# An antibody Fv against a C-type lysozyme inhibitor domain

How does an antibody grip a surface where aromatic and aliphatic side chains lie among acidic loops and exposed backbone? Covering nonpolar groups is usually favorable, but a polar group stripped of water needs a new partner. This is the problem posed by our target, a C-type lysozyme inhibitor domain-containing protein from Pasteurellaceae.

Target sequence: MKKLLTILTLSTCAIPAFAANNTIFSCTTNEGTPLKIVKVDSNYEFSYGQTLFKNSAKQVLSNENSYIATGSGFITHSLELKNNGVRYVVEFVQPRGSKAVEDPTLYIFKGDKMDTVSCKTSGLVHHFEQGSMKTSP

Starting Fv: VH: EVQLVQSGAEVKKPGESLKISCKGSGYTFTDYLIGWVRQMPGKGLEWMGIINPADSNTRYSPSFQGQVTISADKSITTAYLQWSSLKASDTAMYYCARVEDYRGYQFDHWGQGTLVTVSS VL: DIVMTQTPLSSPVTLGQPASISCRSSQSLDRQKYGASLYWLQQRPGQPPRLLIYEASNRFSGVPDRFSGSGAGTDFTLKISRVEAEDVGVYYCMQDMFGKVTFGGGTKVEIK

A model of the two together, with the target as the first chain:
């Protein structure tokens, strides 16, 4: 007696485009390494090279270096994530009245040491949750 | 001509409140930030904080967070530095400065200073 | 916080001779697109500070060309090519990385 294999074709629905739009920040570094922060549910997920981790969005948005600063000539955008005592701060500036992104940088703080990782502006994506971020001068 | 004119010298006792002022003129007040700097007698400069008068957003040095209040009234082009309860260690010269936020904080014009003396 | 260390503490100089002031930061002040986040201020006796140099080497408006700034990374220098009597005072380096301002301890320039 041969068992009839009933193949149930599950229709794989493509993930809706708004899930791909959960990118908070994305760049390629000057060394060619992808750097990405995405929001998944209530978490911010960070990836840079072999470094992968997540923080709750509430914690990220409350961190000291998470803010939007509107100065006289520039708007500074800064977002801080933390993993195992290391702080990861993504920062860029925009001249007022411009959408241009300048100086996109990842700062990595390990105690008193700071490493700087420069991003290319080509292909950079930023969708910081500005309505939820603290403001500063 | 850009000017920052500060209120006059103050002699106070510990526990008293104080509000000193910095009036800007000769420029559009809301186009620039105002910073406050302390100089204790015979000592160097210490940054206290900065305000954007356009929206009253304020940033404090960690050393001064919760110790002073920085505010502004843009209708009279004036910034303020305020204590709710002075200490003898608040004896110092206090400067305001205009800050152009163009590629960093350029403290480009300074007030004449306000001497605050706090003694029992 | 970024620590700013100035040397010397006092620089007595003969009128007309050069002066050189060093500032070291605990972290790099370099930026990708703009000059370093490093400033020099002058405070004459009994006067408020005044801005001399921004972005490590750019003279502010009205500053005489005998003042020059140089350096990058963590090491910066202010030079006065020929010291004049009005140059007596205390000179401060300043940084503003991450929206937080710190000053060096100051260097007193005086005529001997």
């Amino acid at each position: 007696m041969k068992k009839l294999l009933t193949i149930l074709t599950l229709s794989t629905c493509a993930i809706p485009a708004f899930a791909a739009n959960n990118t908070i920040f994305s760049c390629t570094t000057n060394e060619g390494t992808p750097l990405k922060i995405v929001k998944v549910d209530s978490n911010y997920e960070f990836s840079y090279g072999q470094t992968l981790f997540k923080n709750s969005a509430k914690q990220v948005l409350s961190n000291e270096n998470s803010y939007i600063a509107t100065g006289s000539g520039f708007i500074t955008h800064s977002l801080e994530l933390k993993n195992n005592g290391v702080r990861y701060v993504v920062e860029f500036v925009q001249p007022r009245g411009s959408k241009a992104v300048e100086d996109p940088t990842l700062y990595i703080f390990k105690g008193d040491k700071m490493d700087t990782v420069s991003c290319k502006t080509s292909g950079l994506v930023h969708h910081f949750e500005q309505g939820s971020m603290k403001t500063s001068p | 001509e850009v000017q920052l004119v500060q209120s006059g010298a103050e002699v106070k006792k510990p526990g008293e409140s104080l509000k000193i002022s910095c009036k800007g003129s000769g420029y559009t007040f809301t186009d620039y930030l105002i910073g406050w700097v302390r100089q204790m007698p015979g000592k160097g400069l210490e940054w206290m904080g900065i305000i954007n008068p356009a929206d009253s957003n304020t940033r404090y040095s960690p050393s001064f967070q919760g110790q002073v209040t920085i505010s502004a009234d843009k209708s009279i082009t004036t910034a303020y530095l305020q204590w709710s309860s002075l200490k003898a260690s608040d004896t110092a010269m206090y400067y305001c400065a205009r800050v152009e936020d163009y590629r960093g904080y350029q403290f480009d014009h300074w007030g004449q200073g306000t001497l605050v003396t706090v003694s029992s | 916080d970024i620590v700013m260390t100035q040397t010397p503490l006092s620089s007595p100089v003969t009128l007309g001779q050069p002066a050189s002031i060093s500032c070291r930061s605990s972290q790099s002040l370099d930026r990708q697109k703009y000059g370093a986040s490093l400033y020099w201020l002058q405070q004459r006796p009994g006067q408020p500070p005044r801005l001399l140099i921004y972005e490590a080497s750019n003279r502010f408006s009205g500053v005489p060309d005998r003042f020059s700034g140089s350096g990058a990374g963590t090491d910066f220098t202010l030079k006065i090519s020929r010291v004049e009597a009005e140059d007596v005072g205390v000179y401060y380096c300043m940084q503003d990385m991450f929206g937080k301002v710190t000053f060096g301890g100051g260097t007193k320039v005086e005529i001997k």

All structures and binding effects here come from computation, not measurement. The prefixes H: and L: mark the antibody's heavy and light chains, and unprefixed residues belong to the target. Numbering runs sequentially along each chain. Each variant is built on and compared with the incumbent, the best design so far.

## The CDRs across the site

What happens when H:Y102H in CDR-H3 is paired with L:K100R in CDR-L3?

Prediction: The effect on binding is negative. In the incumbent, H:Y102 rests against F74 and L:K100 forms a salt bridge with E64. Histidine keeps a ring and arginine keeps the charge, yet the variant cannot be placed reliably on the target, and neither substitution can be singled out.

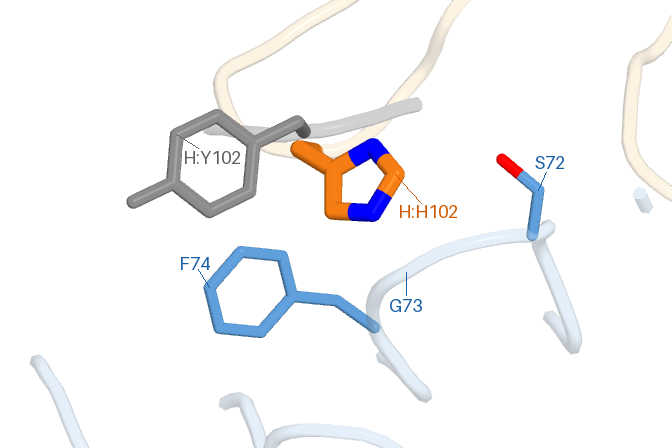
H:Y102H near S72, G73 and F74, with the old side chain gray, the new one orange and target residues blue. Only one of the repeated predictions is pictured each time, with dashes for its possible hydrogen bonds; the text counts only contacts that most of the models share.

What about H:N57L in CDR-H2 together with L:Q32T in CDR-L1?

Prediction: Computed affinity is far lower. H:N57 hydrogen-bonds to T135, while L:Q32 bonds to T105, S118 and the P104 backbone. Leucine has no polar side-chain group and threonine is shorter than glutamine, so those bonds may suffer, but the modelled complex is too uncertain to tell.

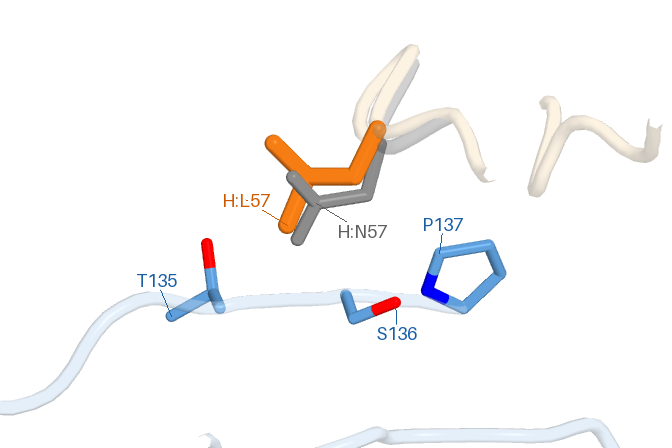
H:N57L near T135, S136 and P137, with the variant overlaid on the incumbent's pose.

## The light chain and the target's strands

How does the interface respond to L:Y34M in CDR-L1?

Prediction: Modelled binding is greatly improved, and this variant becomes the incumbent. Tyrosine lies against F74 and D103 and hydrogen-bonds to E102. Methionine instead reaches V93, and its backbone bonds to D103. A flexible, nonpolar side chain plausibly suits this hydrophobic patch better, even though the heavy chain loses hydrogen bonds from H:N52 to T70 and from the H:D101 backbone to S72.

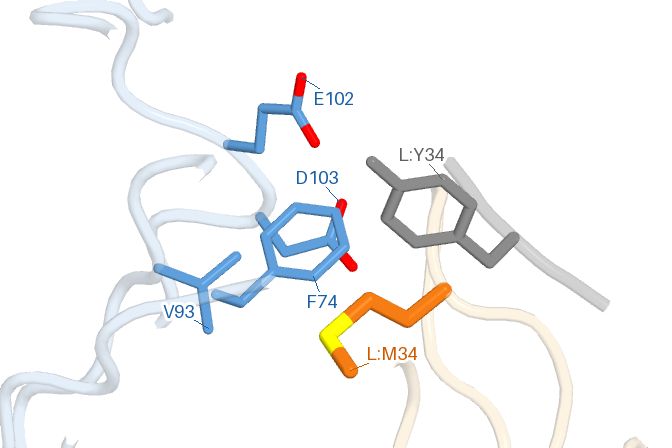
L:Y34M among F74, V93, E102 and D103.

What does L:G99R do by adding a long side chain to CDR-L3?

Prediction: It is expected to weaken binding. Glycine only grazes Y67, whereas arginine contacts Y67 and A69 and hydrogen-bonds to T76. H:R103 also gains a salt bridge to E102. However, L:M34 loses V93 and D103, and L:M97 loses Y107, which suggests that making room for arginine disturbs more valuable contacts.

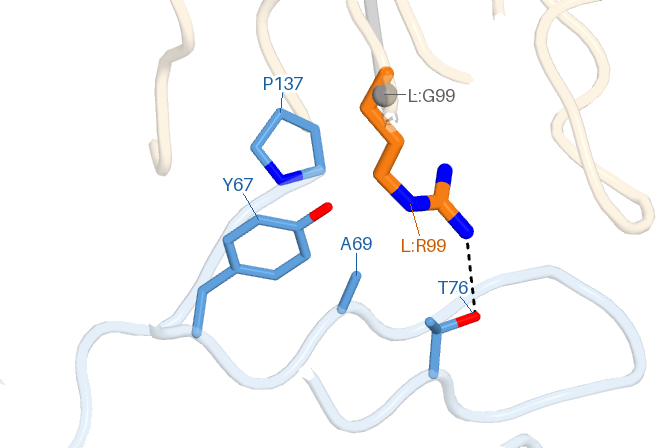
L:G99R beside Y67, A69, T76 and P137.

## The heavy chain at S72 and the target's tail

What is the effect of H:D101E, which lengthens a CDR-H3 acid by one methylene?

Prediction: The computed effect is strongly negative. Aspartate touches G71 and hydrogen-bonds to both the side chain and backbone of S72. Glutamate keeps only the G71 contact, while H:N57 loses its packing with T135, as does L:K33 with E102. With charge conserved, side-chain reach is the likely issue.

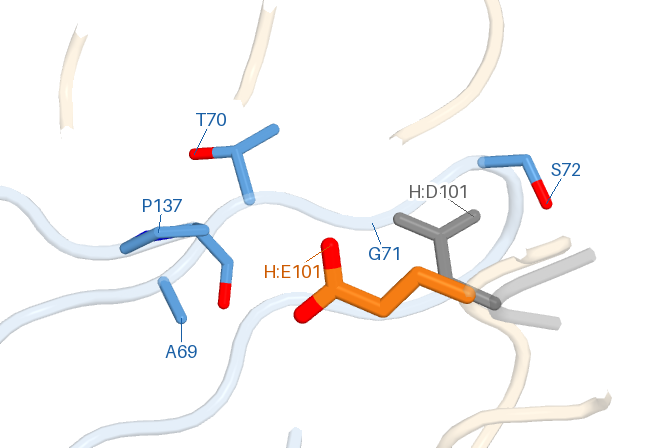
H:D101E alongside A69, T70, G71 and S72.

And if H:D101E is accompanied by its neighbor H:E100F?

Prediction: Modelled binding is sharply reduced. The incumbent's H:E100 also hydrogen-bonds to S72, which a phenylalanine side chain cannot do. No dependable structure emerges, so disruption around S72 remains an inference.

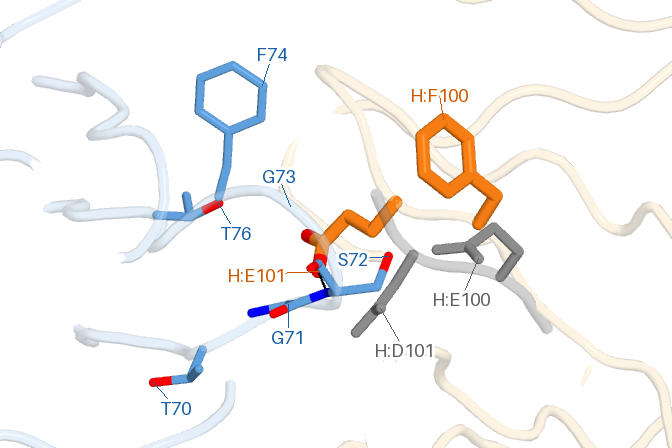
H:E100F and H:D101E near G71, S72, G73 and F74.

How does H:N57V fare alone?

Prediction: Affinity is computed to be much lower. Asparagine lies along T135, S136 and P137, bonding to the side chain and backbone of T135. The variant's placement is uncertain, but valine cannot supply those bonds, so the amide probably matters.

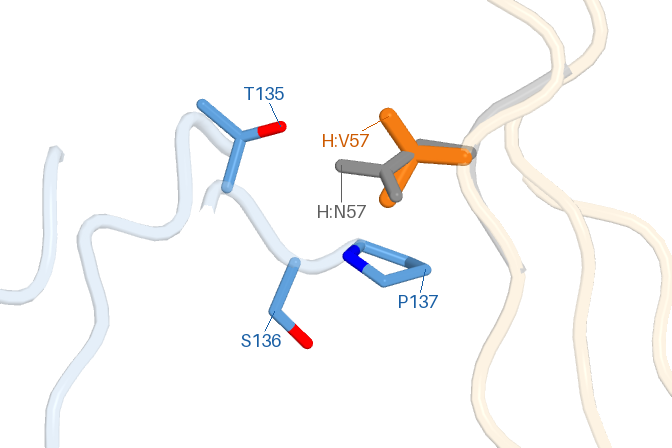
H:N57V near T135, S136 and P137, superimposed on the incumbent's pose.

## The edges near P137 and M114

What follows from combining H:T58V in CDR-H2 with L:M97L in CDR-L3?

Prediction: The pair is expected to weaken binding greatly. Either residue at H:58 only brushes P137. At L:97, methionine's contact with Y107 gives way to leucine's with M114. Despite some gains elsewhere, L:M34 loses V93 and L:Q27 loses its bond to the D112 backbone. Branched leucine may fit poorly here, though it is not tested alone.

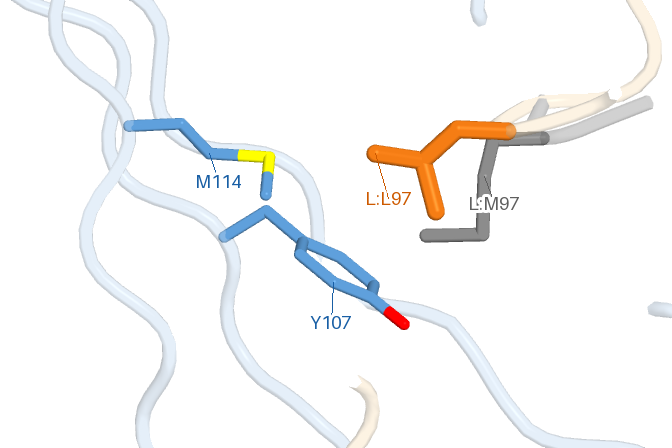
L:M97L beside Y107 and M114.

What if H:T58V is instead paired with L:S28F in CDR-L1?

Prediction: Computed affinity is higher, and both substitutions join L:Y34M in the incumbent. Their own contacts explain little, since H:58 still just skims P137 and L:28 skims M114. The benefit may be indirect, as L:M34 now meets F74 and L:K33 settles against D103. Neither substitution earns sole credit, but the result casts suspicion on L:M97L in the previous variant.

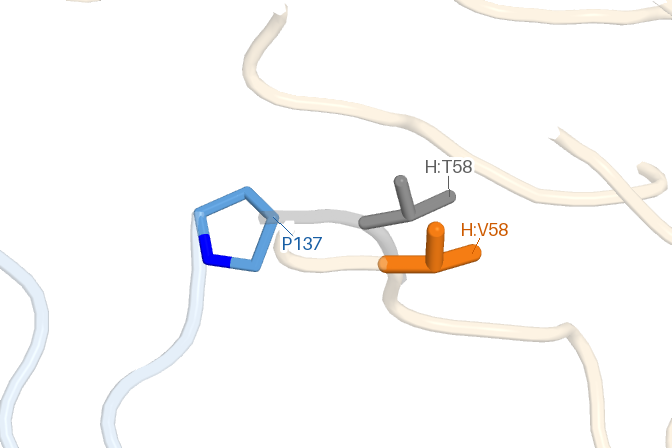
H:T58V next to P137.

## The light-chain loops and the acidic rim

What does L:Q32M do by exchanging an amide for a thioether?

Prediction: Modelled binding is greatly reduced. In this incumbent, glutamine makes only glancing contact with D103, whereas methionine lies against T116. Across the interface, H:N52 gains a bond to T70, but H:E100 and H:Y102 lose their bonds to S72 and H:N57 leaves P137. The cost may therefore arise far from the substitution.

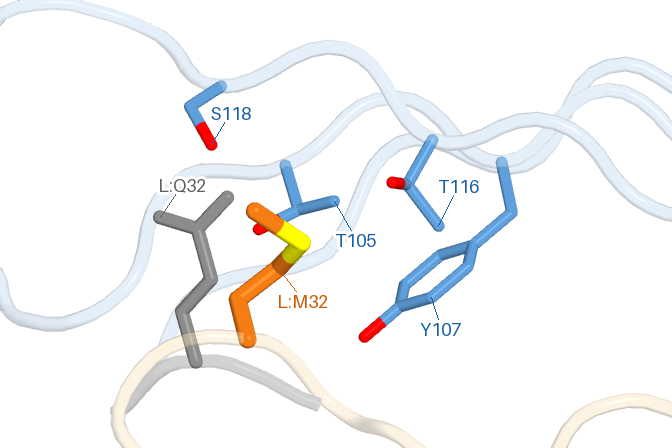
L:Q32M near T105, Y107, T116 and S118, with the incumbent overlaid on the new pose.

How do L:K33N and L:K100N act together?

Prediction: Their effect on binding is strongly negative. L:K33 lies against E102 and D103, and L:K100 pairs with E64. Short, neutral asparagines presumably complement these acids less well, although the variant has no trustworthy structure in which to check this.

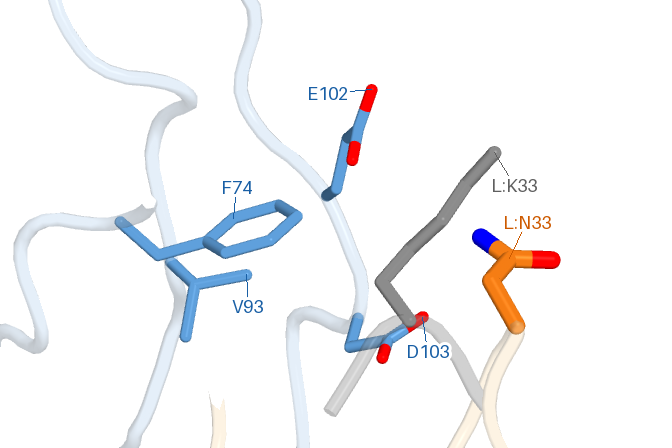
L:K33N near F74, V93, E102 and D103, superimposed on the incumbent's pose.

What if L:K100N comes with L:F98V, also in CDR-L3?

Prediction: Expected affinity is far lower. The L:F98 ring spans Y107, F109 and M114, a patch that valine is probably too small to cover, and asparagine cannot form the E64 salt bridge. The binding mode is unresolved, and the two costs cannot be separated.

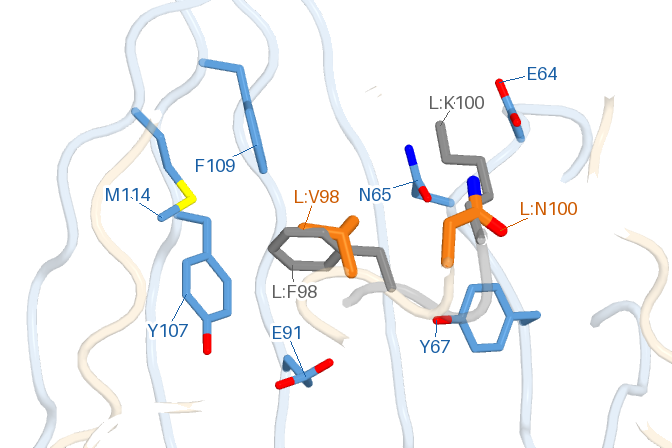
L:F98V and L:K100N with target residues including E64, Y107, F109 and M114.

## CDR-L1 and the heavy-chain hydrogen bonds

What comes of a smaller side chain in H:N57S and a larger one in L:Q32F?

Prediction: Computed binding is much reduced. Serine touches S136 but lacks asparagine's bond to T135, while phenylalanine reaches V93 and D103. The antibody shifts, gaining contacts that include an H:R103 salt bridge to E102, but losing existing S72 bonds from H:E100, H:D101 and H:Y102. The gains apparently do not compensate.

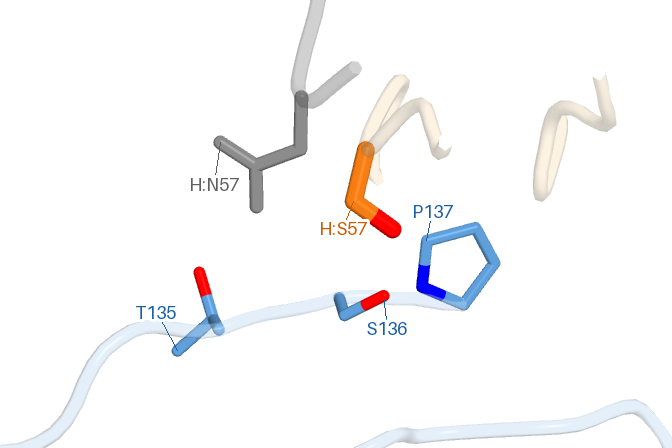
H:N57S beside T135, S136 and P137.

What happens when L:F28S restores serine and L:Q32K adds a positive charge?

Prediction: The modelled effect is large and negative. L:28 remains marginal to M114. Lysine trades glutamine's faint D103 contact for a hydrogen bond to T116 and packing against T116 and S118. As with methionine and phenylalanine here, H:E100 and H:Y102 lose their S72 bonds, suggesting that new contacts at L:32 can unsettle CDR-H3. The reversion may also contribute.

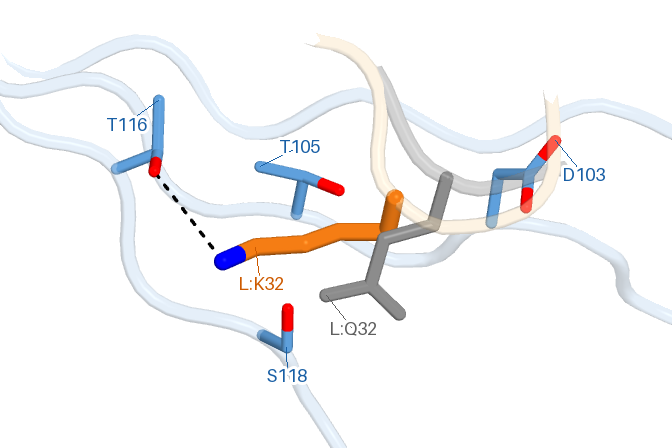
L:Q32K near D103, T105, T116 and S118, with the incumbent overlaid on the new pose.

How does H:D101N fare alongside the reversion L:M34Y?

Prediction: Computed affinity is lower. Asparagine stays against G71, but aspartate's side-chain bond to S72 gives way to backbone bonds with S72 and G73. Tyrosine keeps F74 and regains its E102 bond while giving up V93. This fits the earlier preference for methionine, though the pair does not reveal each substitution's share.

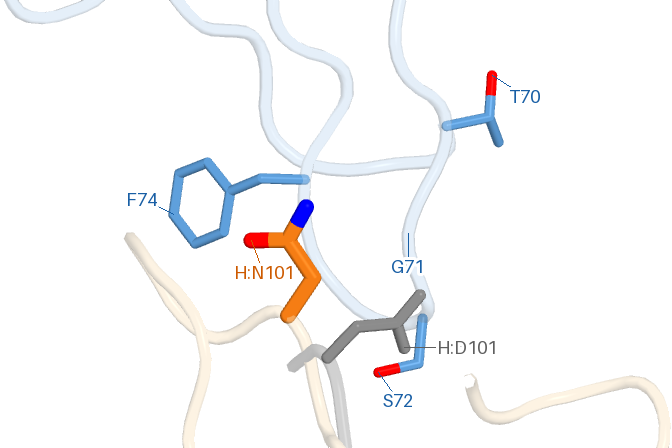
H:D101N beside T70, G71, S72 and F74.

## The whole interface

The best design carries H:T58V, L:S28F and L:Y34M. Its predicted binding is greatly improved over the start, and its interface is modelled with moderate confidence.

Final Fv: VH: EVQLVQSGAEVKKPGESLKISCKGSGYTFTDYLIGWVRQMPGKGLEWMGIINPADSNVRYSPSFQGQVTISADKSITTAYLQWSSLKASDTAMYYCARVEDYRGYQFDHWGQGTLVTVSS VL: DIVMTQTPLSSPVTLGQPASISCRSSQFLDRQKMGASLYWLQQRPGQPPRLLIYEASNRFSGVPDRFSGSGAGTDFTLKISRVEAEDVGVYYCMQDMFGKVTFGGGTKVEIK

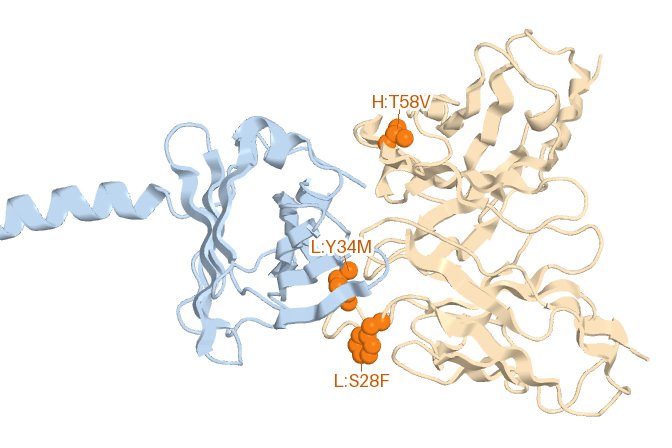
The final complex, with the target pale blue, the binder pale orange and side chains that differ from the start as orange spheres.

What, then, does this target want? Over its strands, the predictions favor nonpolar side chains: most clearly a flexible methionine at L:34 against F74 and V93, and, on evidence from paired substitutions, methionine at L:97 and phenylalanine at L:98 near Y107. Paired variants likewise support lysines at L:33 and L:100 facing the acidic loops. H:V58 and L:F28 are favored together, for reasons that remain unclear.

In the heavy chain, the predictions favor short polar groups, with asparagine at H:57 for T135 and aspartate at H:101 for S72, supported by H:E100 and H:Y102. They argue against making H:57 nonpolar, lengthening H:101, putting arginine in place of glycine at L:99, or replacing glutamine at L:32. At those last two positions, added local contacts come with losses elsewhere, so judge each substitution across the whole interface.